# Mutating a nanobody against a PqqD family protein

The target is a PqqD family protein from Mycoplasmatota.

Target sequence: MRIKEGYILKDVANQYVVVPIGNEAINFNGMLRLNKTAKLLFEALLEEQEIEDLILLLKENYDISEEDALRDVKDFLTVLESKNILL

Starting nanobody, numbered sequentially along the chain: QVQLVESGGGLVQPGGSLRLSCAASGFTSDDYTIAWFRQAPGKEREGVSWLDIKSGATTYVDSVKDRFTISRHNANNTVYLQMNMLKPEDTAIYYCAAIITLESGTLPIDIIYWGQGTQVTVSS

Computed backbone of the complex, before any changes:
């Protein structure tokens, strides 16, 4: 799974914002504001990823159980799917 | 889909009043905040006032406290910003915004929707 073309990630004063550009602005008429953890996942998904890759990424960067990492990854992916941002 | 339509902007004398309206639609619950932001020429967009739809709680920046009042008409989902004692420094494009926080355990994500903006000009 991977982020569609036409989403850009900006870092403004320790806030991470995802903005649709071009044709994707028709698909999604808002923006996302992400915390640092969500930004890490979003950034990884600019390339093709499996759920296991995202779980490992969280465990490498945080002191978190595999169960908690799985829940966070699934919840994040659910949000992206609900806004039709994933390929 | 979420839509926000602002109205009520215009030209006003210093000390005057305006009431801005934000007609909001497309929400699936009451778990959201309506906010007013403004952007003065050459400045970054800044928050002005917030209304939590579920609780009714309101917040203001200090520069507008006691002059601006955010309120809601329950029957039609319209949020108002009453602006009194207007000053030239209040001149800006005013944007209505809707902020939805998606609670996902320890990983909250904010979704922000913007209106198109309405110009407020306070003549000096």
């Amino acid at each position: 799974m991977r982020i569609k073309e036409g989403y850009i990630l900006k870092d403004v004063a320790n806030q991470y914002v995802v903005v649709p550009i071009g044709n994707e602005a028709i698909n999604f008429n808002g923006m996302l504001r992400l915390n640092k953890t969500a930004k890490l996942l979003f950034e990884a998904l600019l390339e093709e990823q499996e759920i296991e890759d995202l779980i490992l990424l969280l465990k490498e960067n945080y002191d978190i159980s595999e169960e908690d990492a799985l829940r966070d990854v699934k919840d994040f992916l659910t949000v992206l799917e609900s806004k039709n941002i994933l390929l | 889909q979420v839509q926000l339509v602002e109205s009520g902007g215009g030209l006003v004398q210093p000390g005057g009043s305006l009431r801005l309206s934000c007609a909001a639609s497309g929400f699936t619950s009451d778990d959201y905040t309506i906010a007013w932001f403004r952007q003065a020429p050459g400045k970054e967009r800044e928050g002005v006032s917030w209304l939590d739809i579920k609780s009714g709680a309101t917040t203001y920046v200090d520069s507008v406290k006691d002059r601006f009042t955010i309120s809601r008409h329950n029957a039609n989902n319209t949020v108002y910003l009453q602006m009194n004692m207007l000053k030239p420094e209040d001149t800006a494009i005013y944007y209505c915004a809707a902020i939805i926080t998606l609670e996902s355990g320890t990983l909250p994500i904010d979704i922000i929707y913007w209106g198109q903006g309405t110009q407020v000009t306070v003549s000096s």

All structures here are computer models, and every effect on binding is predicted from them rather than measured.

## CDR3 along the target's strand and helices

The first candidate carries three CDR3 mutations: G to V at position 105, T to M at position 106 and I to L at position 112. Predicted affinity falls far below that of the starting nanobody, which remains the parent, the best design so far.

In the parent, G105 grazes target D75, T106 hydrogen-bonds to target D72, and I112 pairs its backbone with target M31 while resting against target R33. The candidate cannot be placed reliably on the target. Losing the threonine hydroxyl may matter, but the mutations cannot be judged separately.

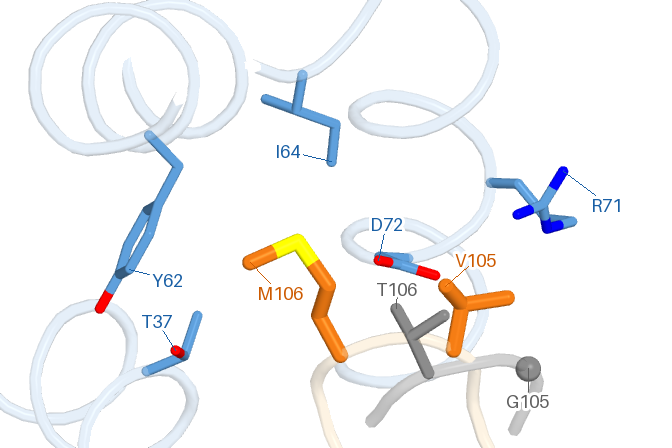
T to M at position 106 and G to V at position 105, with old side chains gray, new ones orange, and target T37, Y62, I64, R71 and D72 blue. The close-ups each come from a single predicted structure, whose polar contacts are dashed; the description keeps to bonds found in a majority of the models.

Changing I to W at position 112 lowers predicted affinity. Tryptophan keeps the backbone bond to target M31 and the packing on target R33, but binder D110 loses its salt bridge to that arginine. The bulky ring may disturb the neighbouring charge pair.

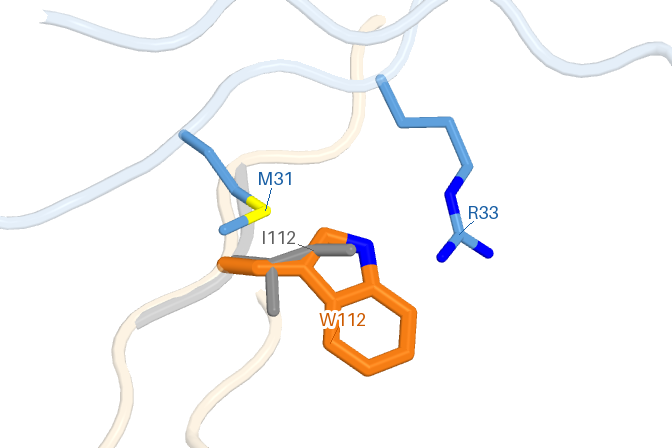
I to W at position 112, beside target M31 and R33.

With I to L at position 111, predicted affinity rises, and this candidate becomes the parent. Leucine retains the contacts with target F28 and L32 and adds G30. Elsewhere, binder L102 reaches target K83 and binder P108 meets target N35, although binder Y113 leaves target F28 and binder E103 approaches the like-charged target D75. Moving the side-chain branch may let the loop settle differently.

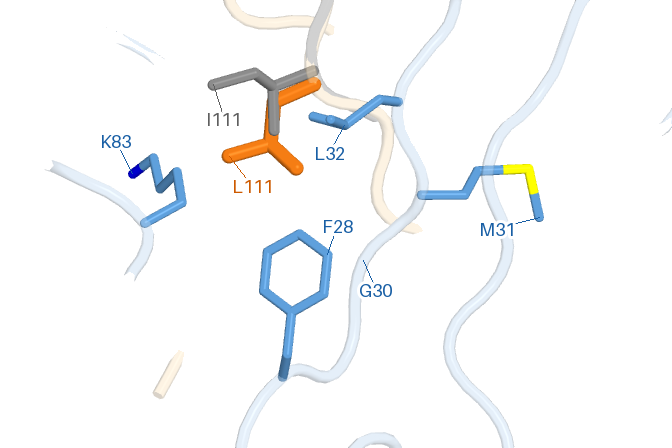
I to L at position 111, among target F28, G30, M31, L32 and K83.

Mutating I to W at position 109 makes predicted affinity much lower. The isoleucine sits against target L34, F76 and V79, a hydrophobic patch between strand and helix. Tryptophan yields no dependable model of the complex, which suggests that it is too large for this space.

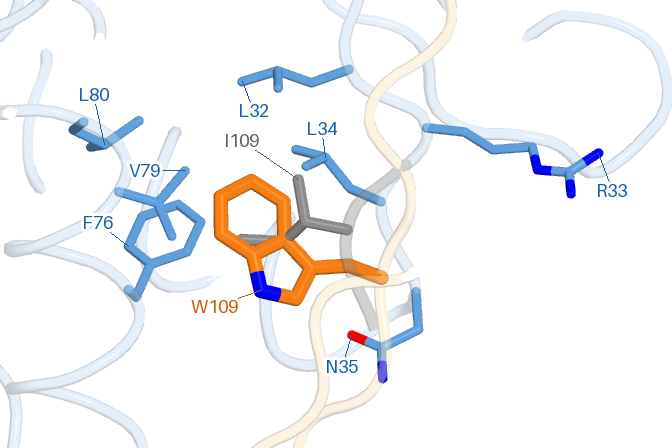
I to W at position 109, with target L32, L34, F76, V79 and their neighbours.

The next candidate combines E to P at position 103, L to I at position 107 and Y to N at position 113. Its predicted affinity is lower.

Proline removes the charge near target D75 and touches target V79, while I107 keeps leucine's contacts with target T37, A38 and D72 and adds F76. However, N113 only brushes target N29 and G30, where tyrosine packs, and binder I112 shifts its packing from target R33 to M31. These losses may outweigh the gains, though no single mutation can be blamed.

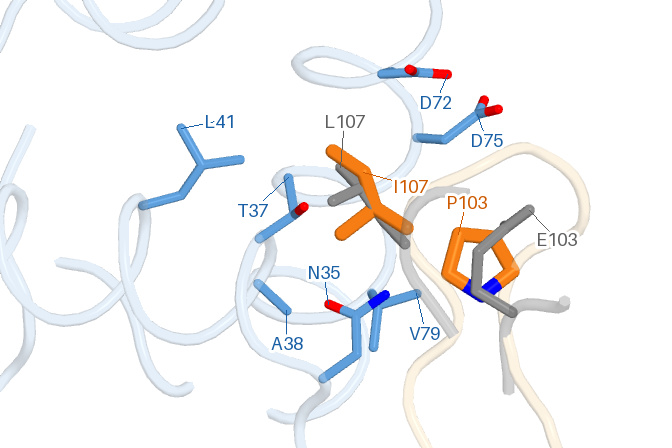
L to I at position 107 and E to P at position 103, near target T37, A38, D72, D75 and V79.

After L to Y at position 107, predicted affinity falls steeply. Leucine lies between two target helices, against T37, A38 and D72. No reliable bound arrangement emerges for tyrosine, plausibly because its long, rigid ring and hydroxyl do not fit there.

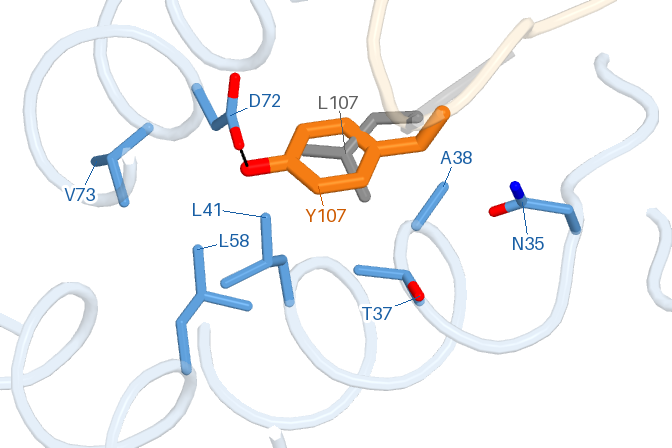
L to Y at position 107, surrounded by target residues including T37, A38, L41, L58 and D72.

For P to K at position 108, predicted affinity is higher, and K108 joins L111 in the parent. Proline simply rests on target N35, whereas lysine also hydrogen-bonds with it, backbone to backbone. Binder S104 gains a hydrogen bond to target D75, and binder T106 a backbone bond to target T37.

Proline lacks a backbone NH and restricts the shape of a loop. Since the lysine forms no salt bridge, the benefit probably comes from freeing the backbone more than from adding charge.

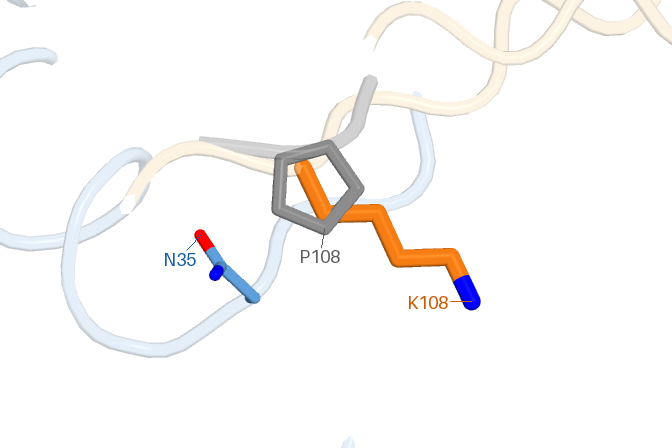
P to K at position 108, next to target N35.

## The middle of CDR3 and its flanks

Combining L to V at position 102, G to E at position 105 and I to Q at position 112 gives lower predicted affinity. Valine preserves the contact with target V79. Unlike glycine, E105 forms a salt bridge with target R71, but it also lies near the negative target D68. Q112 keeps its backbone bond to target M31, yet neither it nor binder D110 now packs against target R33. Either the repulsion or the lost packing could be responsible.

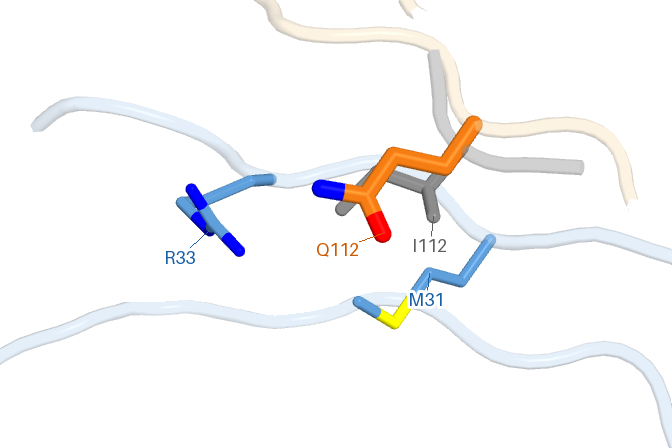
I to Q at position 112, beside target M31 and R33.

On its own, G to F at position 105 leaves predicted affinity about the same, so the parent is kept. Glycine hardly reaches target R71 and D72, while phenylalanine lies against both, touches target D68 and makes a backbone bond to D72. Binder S104 meanwhile loses its packing on target D75. A broader contact surface does not necessarily improve the prediction.

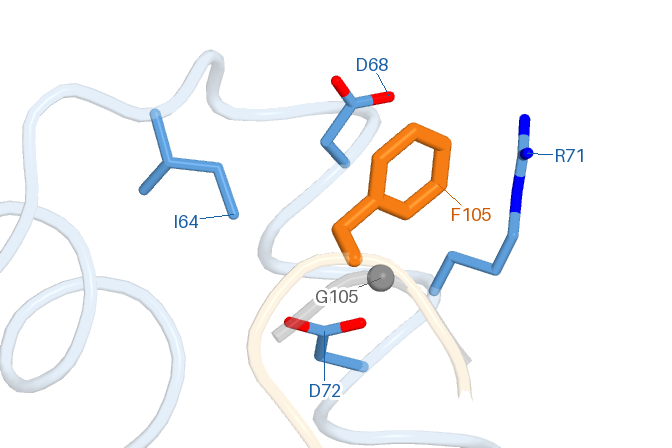
G to F at position 105, with target I64, D68, R71 and D72.

Another candidate brings together S to V at position 104, T to S at position 106 and D to E at position 110. Predicted affinity falls.

Valine still touches target D75 but has no hydroxyl to bond with it. S106 retains a backbone bond to target N35 but loses threonine's bonds to target T37 and D72 and its packing on T37. E110 reproduces aspartate's contacts with target R33, so the losses at 104 and 106 are the likelier explanation.

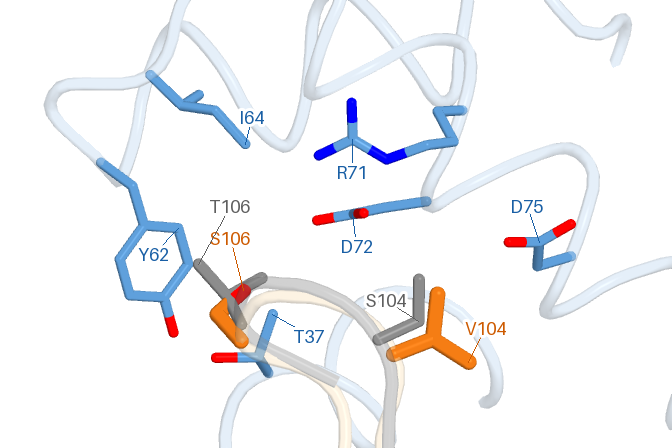
T to S at position 106 and S to V at position 104, near target T37, Y62, D72 and D75.

With K to R at position 54, G to F at position 105 and L to I at position 111, predicted affinity rises. All three pass into the parent, returning position 111 to its starting residue.

Position 54, in CDR2, has no lasting contact with the target before or after. F105 again covers target D68, R71 and D72. I111 keeps target L32 and trades K83 for V79, while binder I109 gains target L32. Because F105 alone is neutral and leucine is favored at 111 in an earlier parent, the gain may depend on the combination. The contacts do not settle its source.

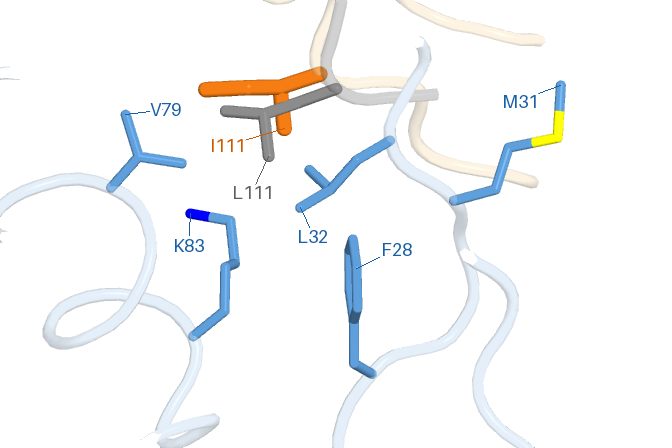
L to I at position 111, among target F28, M31, L32, V79 and K83.

Introducing D to S at position 110, I to A at position 112 and Y to F at position 113 lowers predicted affinity. The backbone bonds to target R33 and M31 survive, but S110 loses the salt bridge and packing with R33, and A112 packs on neither residue. F113 still touches target K83 but lacks the hydroxyl to bond with it. Backbone pairing apparently does not make up for these combined side-chain losses.

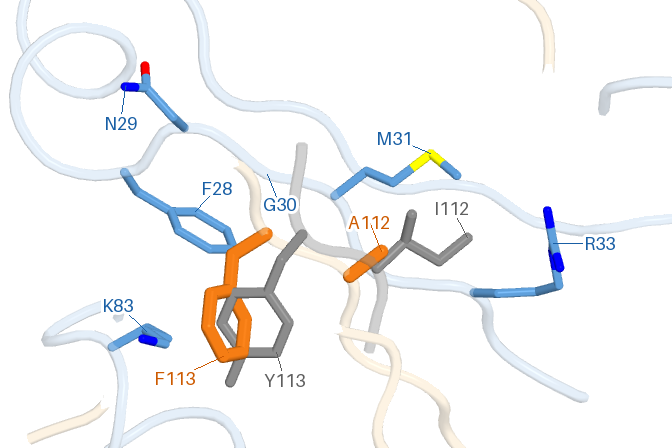
I to A at position 112 and Y to F at position 113, with target F28, M31, R33, K83 and nearby residues.

For S to T at position 104, F to W at position 105 and Y to I at position 113, predicted affinity is essentially unchanged, and the parent stays. T104 keeps a hydrogen bond to target D72 and now packs on target D75 instead of bonding to it. W105 retains target D68 but moves its other packing from R71 and D72 to I64. I113 gives up tyrosine's packing and its bond to target K83. These positions may be tolerant, or gains and losses may cancel.

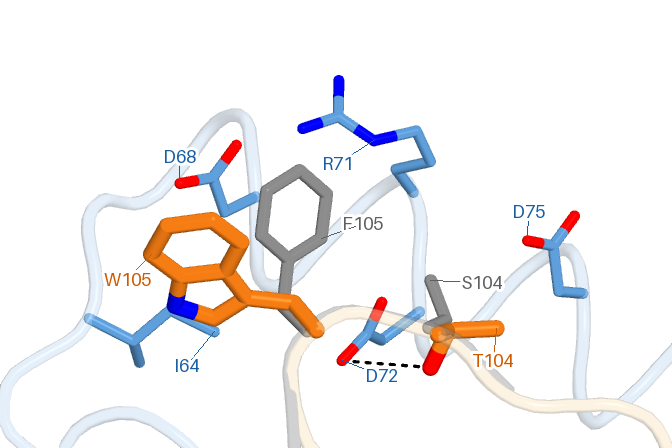
F to W at position 105 and S to T at position 104, near target I64, D68, R71, D72 and D75.

Changing E to T at position 103 barely moves predicted affinity, and the mutation is not kept. Neither residue touches the target consistently in this setting, which probably explains why removing the charge matters so little.

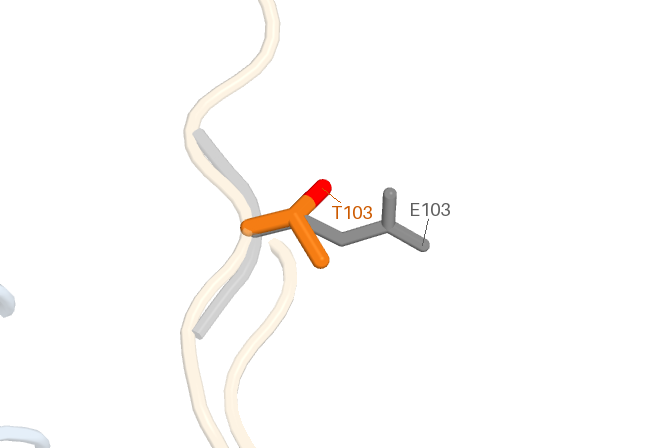
E to T at position 103, with no target residue near enough to draw.

The next candidate has F to Y at position 105, L to I at position 107 and I to N at position 109. Predicted affinity is lower than the parent's.

Y105 packs on target I64 and D68, leaving R71 and D72, and I107 loses target A38 and D75. N109 keeps target L34 but loses L32, F76 and V79. A polar amide in that hydrophobic patch is a plausible cause, although it is not tested alone.

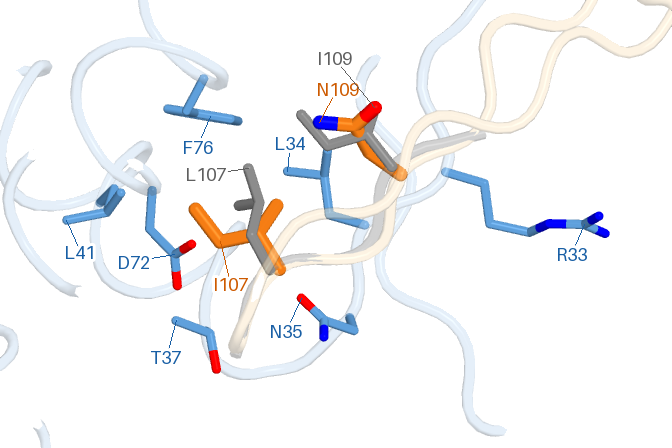
L to I at position 107 and I to N at position 109, with target residues including L34, T37, D72 and F76.

## CDR2 and CDR1

With S to T at position 55, in CDR2, predicted affinity holds roughly level, and the parent is retained. Neither side chain makes steady contact with the target. Binder L107 loses its packing on target T37, at no evident cost.

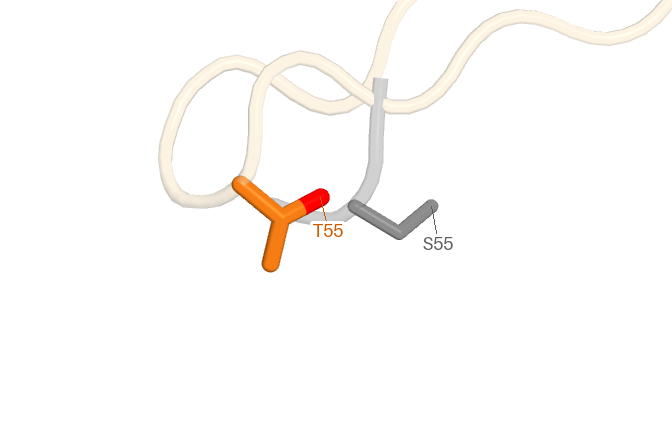
S to T at position 55, with no target residue within drawing range.

Mutating T to A at position 28, in CDR1, leaves predicted affinity much as it is, so this mutation is not carried forward. Both residues lack a stable target contact, suggesting that the hydroxyl contributes little. The contact between binder L107 and target T37 again disappears.

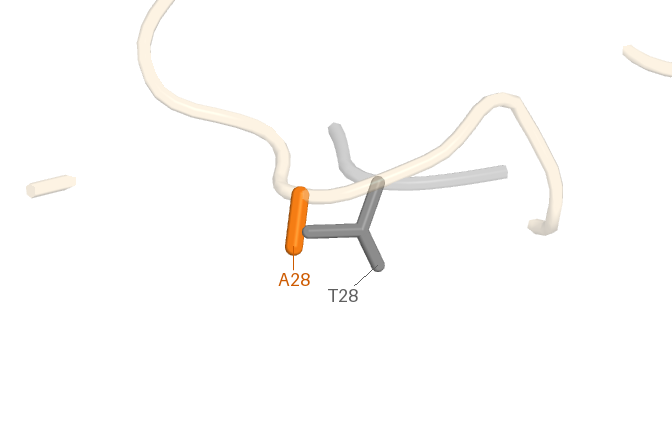
T to A at binder position 28, with no target residue close enough to show.

## The interface as a whole

The best design overall is the current parent: QVQLVESGGGLVQPGGSLRLSCAASGFTSDDYTIAWFRQAPGKEREGVSWLDIRSGATTYVDSVKDRFTISRHNANNTVYLQMNMLKPEDTAIYYCAAIITLESFTLKIDIIYWGQGTQVTVSS

It differs from the start by K to R at position 54, G to F at position 105 and P to K at position 108. Its predicted affinity is far higher, and its interface is modelled with confidence.

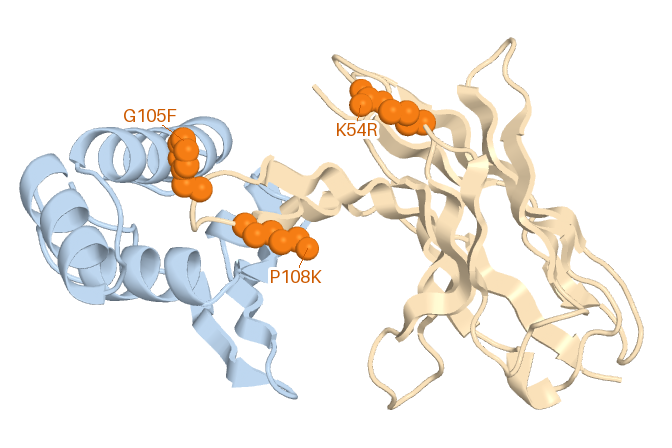
The whole final complex, with the target pale blue, the binder pale orange and the side chains that differ from the start as orange spheres.

The predictions favor a CDR3 that pairs its backbone with the target's strand and adjoining loops. Binder K108, D110, I112 and framework W114 bond in this way to target N35, R33, M31 and N29, respectively. Position 108 does better with lysine than proline, probably because it offers a backbone NH. Around target R33, the favored arrangement is an acidic residue at binder position 110 with isoleucine at 112.

Between these backbone anchors, the models favor medium-sized aliphatic side chains: leucine at 107 between the helices, isoleucine at 109 against target L32, L34, F76 and V79, and isoleucine or leucine at 111, depending on context. Near target D72 and D75, they favor small hydroxyl-bearing residues, with serine or threonine at binder position 104 and threonine at 106. An aromatic ring is accommodated at 105, though phenylalanine brings no clear gain alone. Binder Y113 bonds to target K83 but can be replaced in one combination without a predicted loss.

The predictions argue most strongly against tyrosine at 107 and tryptophan at 109, and also against tryptophan at 112. Less certainly, since the evidence comes from combined mutations, they discourage a polar residue at 109, losing the hydrogen bonds at 104 and 106, and stripping away the side-chain contacts with target R33.